Researcher: The site on this bacterial ArsR family transcriptional regulator mixes exposed hydrocarbon with acidic and basic side chains. How does an antibody Fv cover the greasy parts while accommodating the charges?

The target is: MVISIRQKEIIRGKILYYLALIYPRSATLPLLQGELDIFGYHVPMDELSFHVAYLADKGFIEVENVRGPTPRRKLALVKVTARGIDYYDGRLPEDDGIYLEPRSREFGTGE

The starting Fv is: VH: EVQLLESGGGLVQPGGSLRLSCAASGFTVSKSYLGWVRQAPGKGLEWVSSIAGVVDFEYYADSVKGRFTISRDNSKNTLYLQMNSLRAEDTAVYYCAKLKIEKDNVVLLYWGQGTLVTVSS VL: DIQMTQSPSSLSASVGDRVTITCRASQYIDNDLNWYQQKPGKAPKLLIYSASSLQSGVPSRFSGSGSGTDFTLTISSLQPEDFATYYCQQSDFSTITFGQGTKVEIK

Here is the predicted structure of the unmutated complex.
Amino acid sequence: MVISIRQKEIIRGKILYYLALIYPRSATLPLLQGELDIFGYHVPMDELSFHVAYLADKGFIEVENVRGPTPRRKLALVKVTARGIDYYDGRLPEDDGIYLEPRSREFGTGE
Amino acid sequence: EVQLLESGGGLVQPGGSLRLSCAASGFTVSKSYLGWVRQAPGKGLEWVSSIAGVVDFEYYADSVKGRFTISRDNSKNTLYLQMNSLRAEDTAVYYCAKLKIEKDNVVLLYWGQGTLVTVSS
Amino acid sequence: DIQMTQSPSSLSASVGDRVTITCRASQYIDNDLNWYQQKPGKAPKLLIYSASSLQSGVPSRFSGSGSGTDFTLTISSLQPEDFATYYCQQSDFSTITFGQGTKVEIK
């Protein structure tokens, strides 16, 4: 499958969606990879790390490298930040590199 | 002010090892996307290795995979390139670079001045 | 891997000339293409990023265009300080590839 520019933006949006859903918990990169697979996006780890680096650079997620299941394997834990929650909730200007699906229900919508 | 200062180059025999250092100032190495690019005498630029900022994920060109190791020492704000099993074709000026991700584009925004590695019998 | 082919390998031009350098990718890369200038004995310097965006501090005589597979760097009026080698560069996630370079010599 050829990944379009819009698919990369959608993938970053799905990462934010999932991390916001599990907030305040963290996720490992393998867990994120598995969740993206469920959404139908088969993202190799090196490509996933690229998307994570993008979101971290924007301040929307934070990354902590911790000891993994074995002493010699590092494990990256990712978690949405308060700024990332504000972005997800529509309180910040749109970022061209991230596509969030419109939320279907909004309380107090006098739009 | 972003600065990158390479050191550790020199003359080494084939099969030998050398560790390059890149001292950084004006930014934190542990949170930065960094890389090494080399240029053989009279030749073009060749990407060697990168380390992804906060995720600490290492990337290598096929030509150096298994022989070179990129690493960081956060206490010294320094990037390293450990080069083992050196070959004549590894002779080059080695540049340290600070990378930036602009959407899906990796840009080599700041460059050091380079350090020369010569692999000769 | 994506291959980057620059054309020409070298050129000679006079001060004031319009200079055009091309770069072709072996696969679609959208606008994820950067241009660098390298003067003899110096480190490369970023000129253009994302095909057409001018880096801060770079003279406006430099411009970039193109998308997909075919890209162009243009110097609208060549100056003596533009004697250098120019490289295009792309990235496919973590993998970084440079073109072979175009040497610009002043007559």

Modeller: Structures and outcomes here are all computed, not measured. Numbering runs sequentially along each chain. Binder residues carry VH or VL; all others are the target's.

Researcher: The first round puts isoleucine in place of VL Asp30, which grazes Ile5 from CDR-L1. Where is it predicted to stand against the starting design?

Modeller: Level. Isoleucine packs against Arg6, and VL Asn31 gains a hydrogen bond there, to no clear benefit. The start remains the running best.

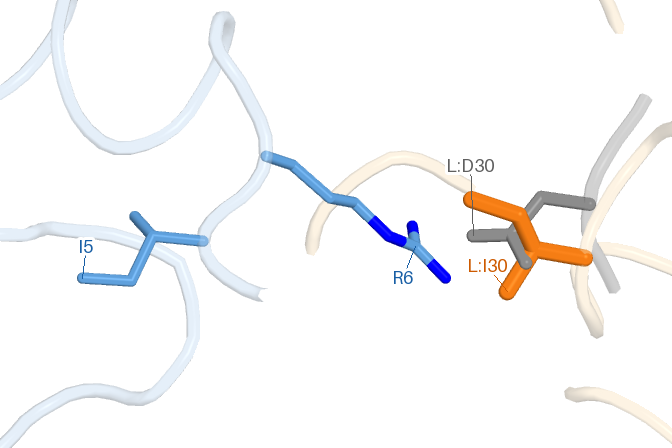
Isoleucine in place of VL Asp30 near Ile5 and Arg6, with the old side chain gray, the new orange and target residues blue. In every panel, a dashed line is a polar contact in that particular model; the discussion ignores those that don't recur across predictions.

Researcher: Would isoleucine in place of VH Phe57, which lies against Met45, Asp46 and Ser49 in CDR-H2, tighten or loosen the modelled grip?

Modeller: Loosen it. No reliable pose emerges, so I can only suspect that this helical surface needs the broad, flat ring.

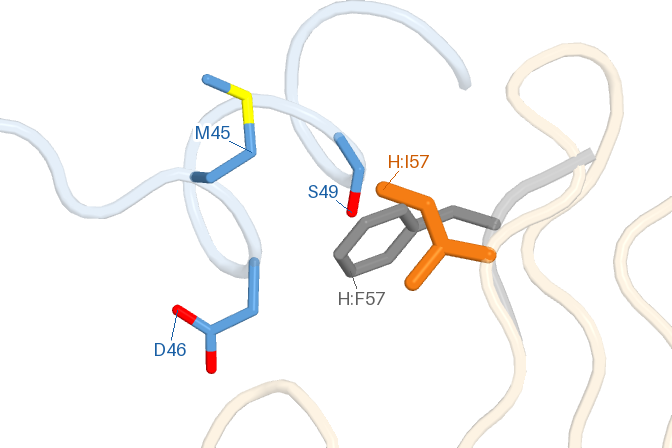
Isoleucine in place of VH Phe57, with Met45, Asp46 and Ser49.

Researcher: How's predicted binding affected by glutamate in place of VL Asp30, the residue skimming Ile5?

Modeller: It isn't, really. The longer acid forms a salt bridge with Arg6, perhaps too exposed to water to count for much.

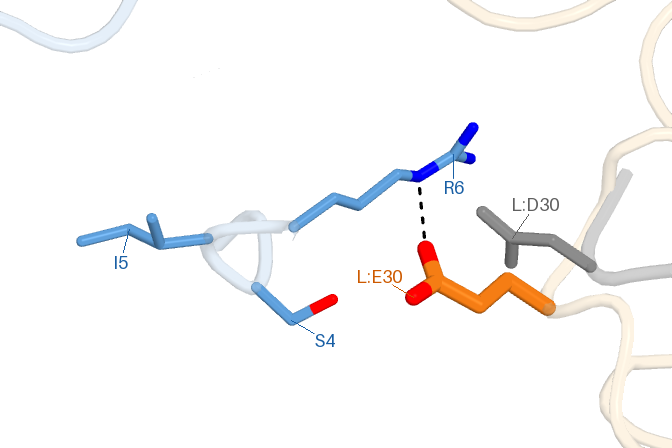
Glutamate in place of VL Asp30, with Ser4, Ile5 and Arg6.

Researcher: In CDR-L3, VL Phe93 touches Lys8, Glu47 and Phe50. Where does tyrosine in its place stand in predicted binding?

Modeller: Ahead, and it becomes the running best. The ring keeps Glu47 and Phe50 and trades Lys8 for Asp46. That shift doesn't clearly explain the gain.

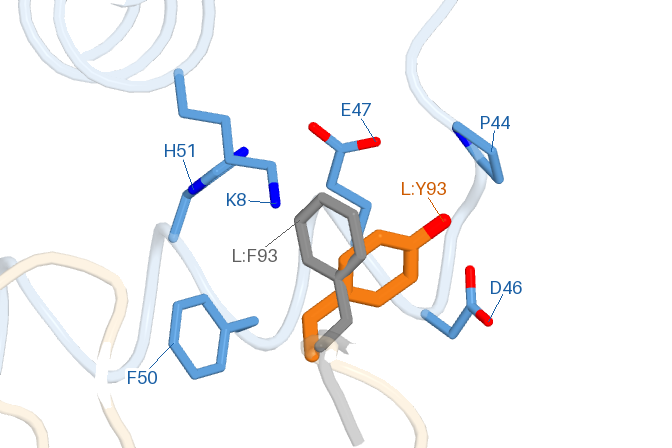
Tyrosine in place of VL Phe93, with Lys8, Asp46, Glu47 and Phe50.

Researcher: VH Tyr59 rests on Asp46 and hydrogen-bonds to its backbone. Would proline in its place tighten or loosen the predicted hold?

Modeller: Loosen it. Proline makes no lasting contact, and VH Phe57 loses Met45. It lacks tyrosine's reach and hydroxyl, and may also distort CDR-H2.

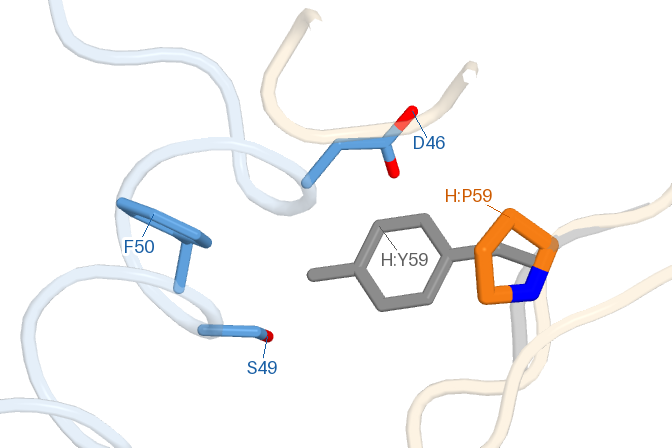
Proline in place of VH Tyr59, with Asp46, Ser49 and Phe50.

Researcher: In CDR-H3, VH Asp104 touches Lys8 and forms salt bridges with Arg6 and Arg12. How's computed binding affected by phenylalanine in its place?

Modeller: Positively, so the change is kept. The ring packs against Lys8, Glu9, Arg12 and His51. VH Lys103 leaves the like-charged Arg6 and gains a backbone hydrogen bond with Arg12, while VL Tyr93 hydrogen-bonds to Glu47. Charged side chains have hydrocarbon stems, and covering those probably pays better than pairing their tips.

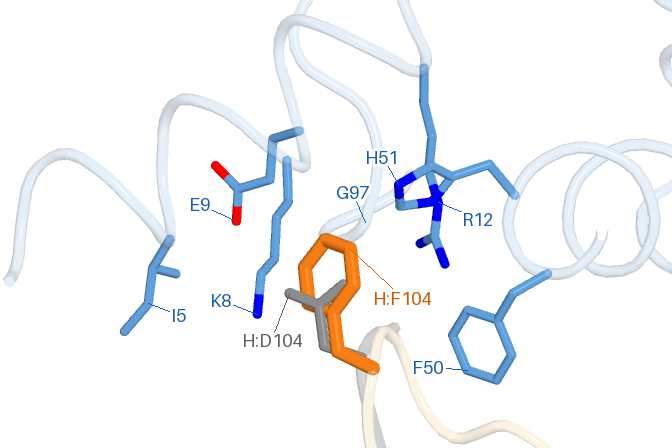
Phenylalanine in place of VH Asp104, with Lys8, Glu9, Arg12 and His51.

Researcher: Where do the predictions put leucine in place of VH Ala52, which only brushes Ala53?

Modeller: Ahead, giving a new running best. Leucine reaches Ser49 and Ala53, likely filling space that alanine leaves empty. VH Val54 picks up Ala53, and VH Val55 shifts from Ala53 to Val63.

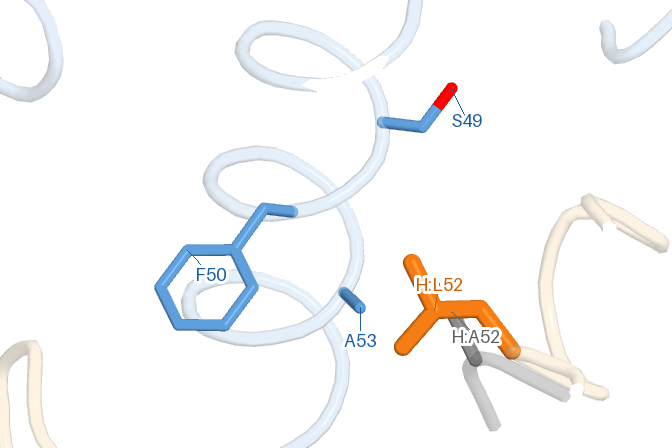
Leucine in place of VH Ala52, with Ser49, Phe50 and Ala53.

Researcher: Would serine in place of VH Tyr33, a CDR-H1 residue just short of Phe50, tighten or loosen the expected grip?

Modeller: Neither, likely. Serine grazes Asp57, and the CDR-H2 contacts reshuffle. The tyrosine seems to contribute little directly.

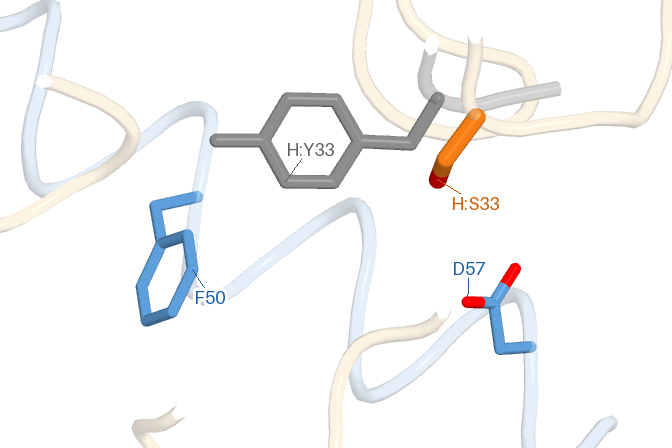
Serine in place of VH Tyr33, with Phe50 and Asp57.

Researcher: VH Gly53 hardly meets Asn65. How's modelled binding affected by serine in its place?

Modeller: Not noticeably. Serine stays equally aloof, though VH Val55 picks up Leu29. There appears to be spare room here.

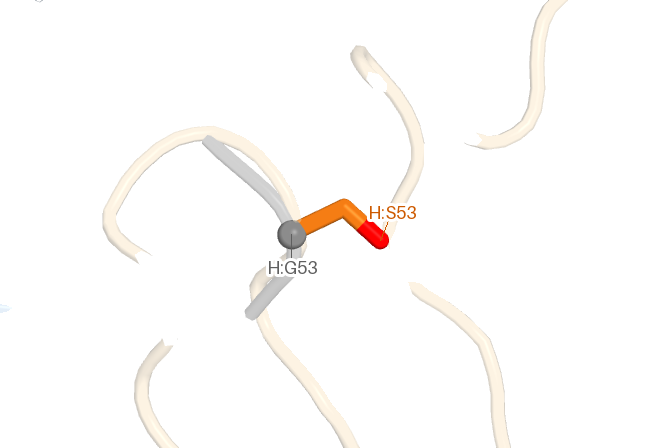
Serine in place of VH Gly53, with no target residue close enough to draw.

Researcher: And histidine in place of that same VH Gly53: where is it predicted to stand?

Modeller: Level with the running best. It packs against Asp57 and hydrogen-bonds to it, but VH Val55 loses Val63, so the effects may cancel.

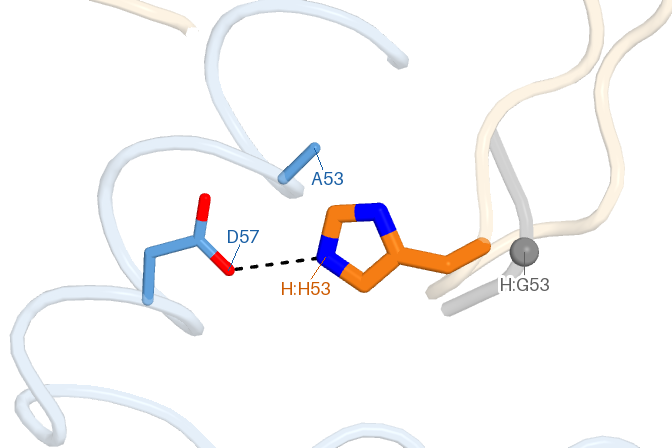
Histidine in place of VH Gly53, with Ala53 and Asp57.

Researcher: VL Ser94 touches and hydrogen-bonds to Asp46. Would leucine in its place tighten or loosen the computed grip?

Modeller: Loosen it. Leucine still touches Asp46, without the bond. VH Tyr33 and VH Leu52 gain contacts, but VH Val54 loses Ala53 and VH Val55 loses Val63. Greasy bulk beside the acid may unsettle the fit.

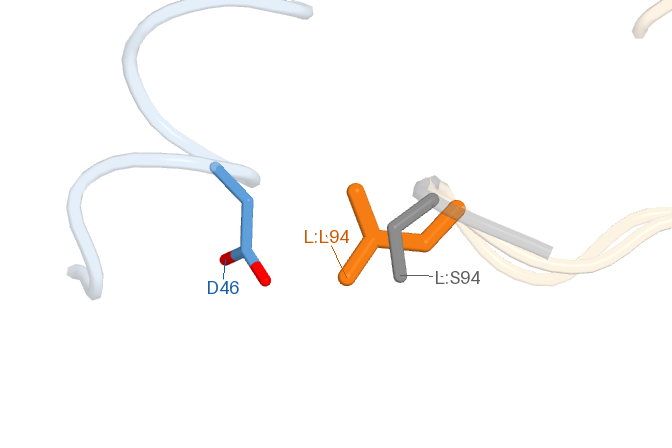
Leucine in place of VL Ser94, with Asp46.

Researcher: How's predicted binding affected by asparagine in place of VH Val106, which sits on Phe50?

Modeller: Hardly at all. The similarly sized asparagine keeps Phe50, suggesting that polarity is tolerated. VH Ile101 gains Ala53, while VL Tyr93 loses His51 and VL Ser94 loses Asp46.

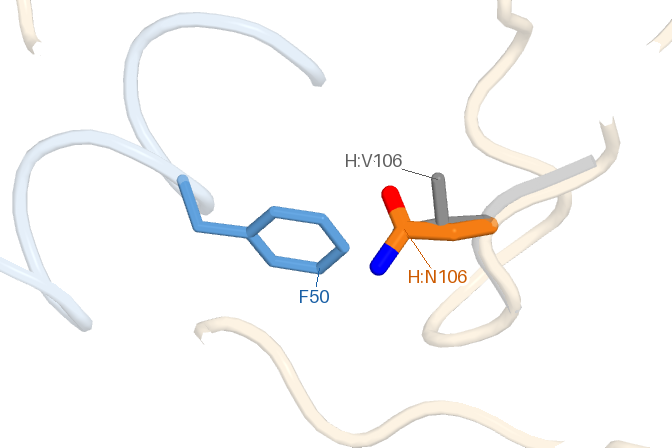
Asparagine in place of VH Val106, with Phe50.

Researcher: VL Asp30 now forms a salt bridge with Arg6. Where does tyrosine in its place stand in the predictions?

Modeller: Level. Tyrosine packs against Arg6, VH Lys103 pairs with Glu9, and VL Ser94 loses Asp46. Acidic, branched and aromatic side chains all seem acceptable here.

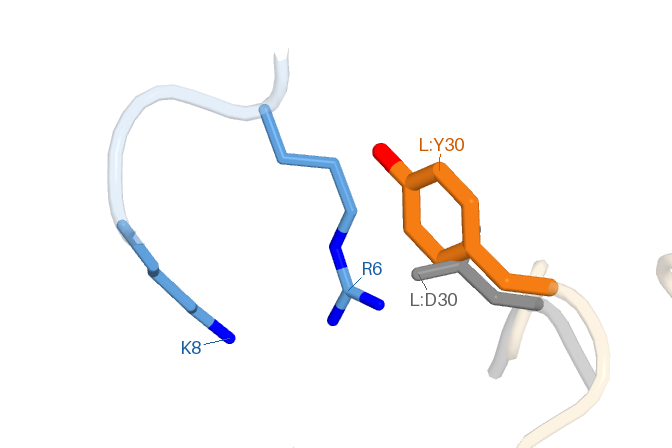
Tyrosine in place of VL Asp30, with Arg6 and Lys8.

Researcher: Would alanine in place of VL Ser94, the hydrogen-bond partner of Asp46, tighten or loosen the modelled hold?

Modeller: Neither, likely. Alanine still touches Asp46, though VL Tyr93 loses His51. The bond looks dispensable, which points to bulk as leucine's problem.

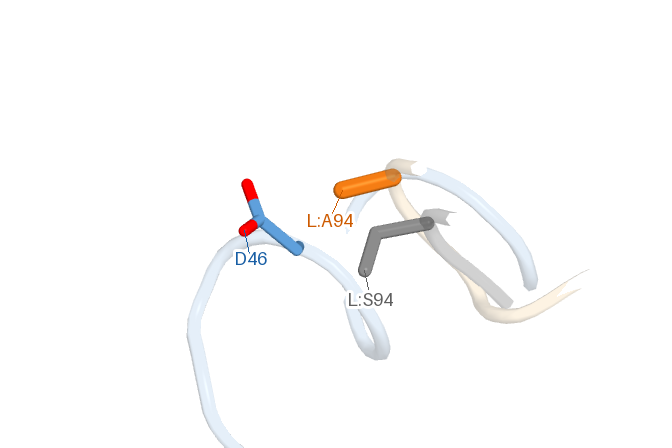
Alanine in place of VL Ser94, with Asp46.

Researcher: VL Tyr93 now contacts Lys8, Glu47, Phe50 and His51. How's expected binding affected by phenylalanine in its place?

Modeller: It isn't, really. All those contacts survive. Tyrosine stays, but its earlier advantage doesn't show in this background, so the ring probably does the work.

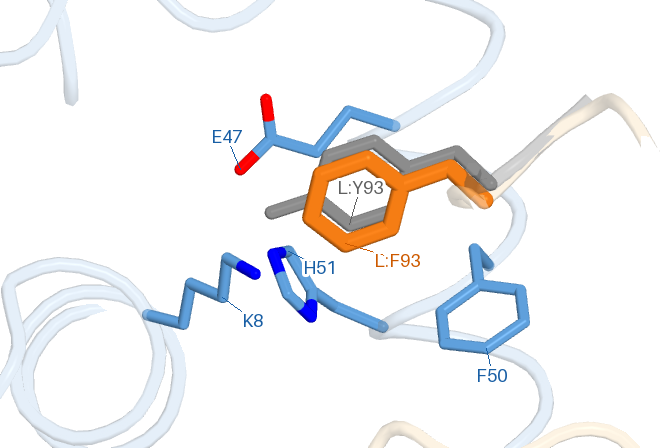
Phenylalanine in place of VL Tyr93, with Lys8, Glu47, Phe50 and His51.

Researcher: VH Ile101 lies against Phe50 and Tyr54. Where does leucine in its place stand in predicted binding?

Modeller: Behind. It keeps both and adds Ala53, while VL Tyr93 trades His51 for Asp46 and VL Ser94 loses Asp46. These contacts don't explain the drop; isoleucine's branching near the backbone may suit CDR-H3 better.

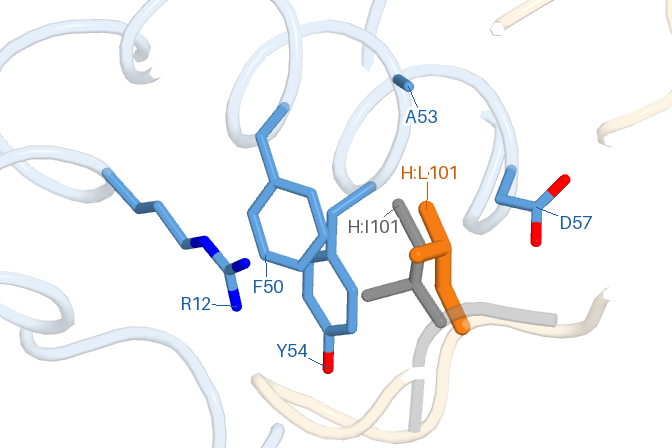
Leucine in place of VH Ile101, with Phe50, Ala53 and Tyr54.

Researcher: Would leucine in place of VH Phe104, now touching Lys8, Glu9, Arg12, His51 and Gly97, tighten or loosen the predicted grip?

Modeller: Neither, likely. Leucine touches only Arg6 and Lys8, and CDR-L3 shifts as in the previous round. Hydrophobic bulk apparently matters more here than aromaticity.

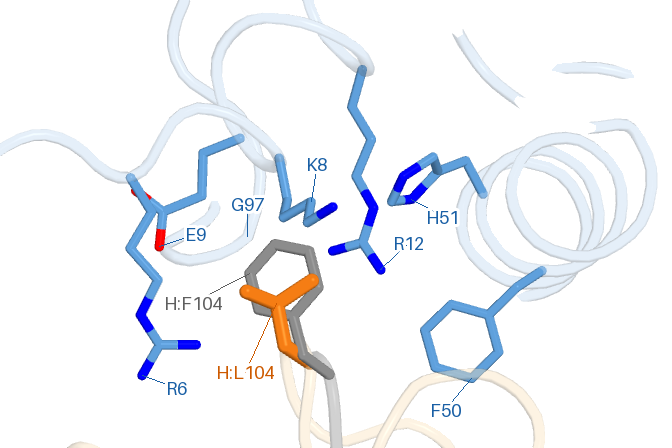
Leucine in place of VH Phe104, with Arg6, Lys8, Glu9, Arg12 and His51.

Researcher: How's computed binding affected by glutamine in place of VH Glu58, which has no lasting target contact?

Modeller: Not appreciably. Glutamine makes none either, although VL Ser94 loses its bond to Asp46. This charge probably lies outside the interface.

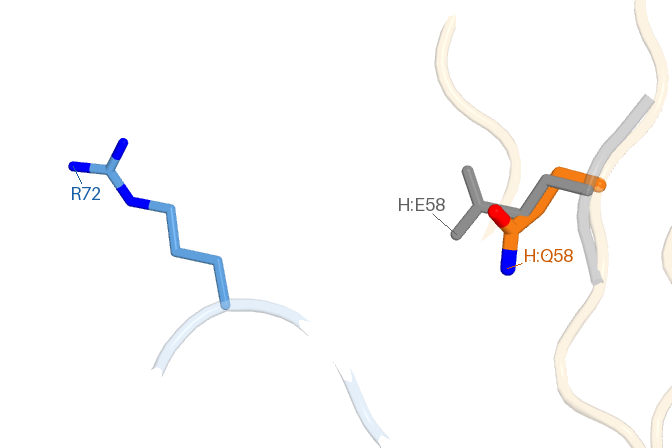
Glutamine in place of VH Glu58, with Arg72.

Researcher: Which design is best overall?

Modeller: The one carrying VL Tyr93, VH Phe104 and VH Leu52. It is predicted to bind far better than the start, with a confidently modelled interface.

Its sequence is: VH: EVQLLESGGGLVQPGGSLRLSCAASGFTVSKSYLGWVRQAPGKGLEWVSSILGVVDFEYYADSVKGRFTISRDNSKNTLYLQMNSLRAEDTAVYYCAKLKIEKFNVVLLYWGQGTLVTVSS VL: DIQMTQSPSSLSASVGDRVTITCRASQYIDNDLNWYQQKPGKAPKLLIYSASSLQSGVPSRFSGSGSGTDFTLTISSLQPEDFATYYCQQSDYSTITFGQGTKVEIK

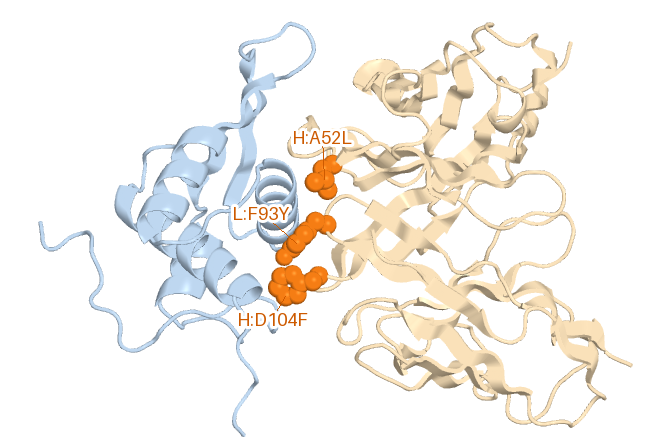
The final complex, with the target pale blue, the binder pale orange and the changed side chains as orange spheres.

Researcher: What does this target want from a binder?

Modeller: The predictions favor close packing along the helical stretch from Met45 to Tyr54. That means VH Phe57 and VH Tyr59 around Asp46, leucine at VH 52 against Ser49 and Ala53, and isoleucine at VH 101 and an aromatic ring at VL 93 on Phe50. VH Val54 and VH Val55 extend the contact to Val63, though neither is varied here. Beside Lys8, they favor a large hydrophobic residue at VH 104 over aspartate, despite the nearby positive charges.

Extra polar bonds from VL 30 or VH 53 bring no predicted gain. The models argue against isoleucine at VH 57, proline at VH 59, leucine at VH 101, and bulk at VL 94, where serine or alanine fits.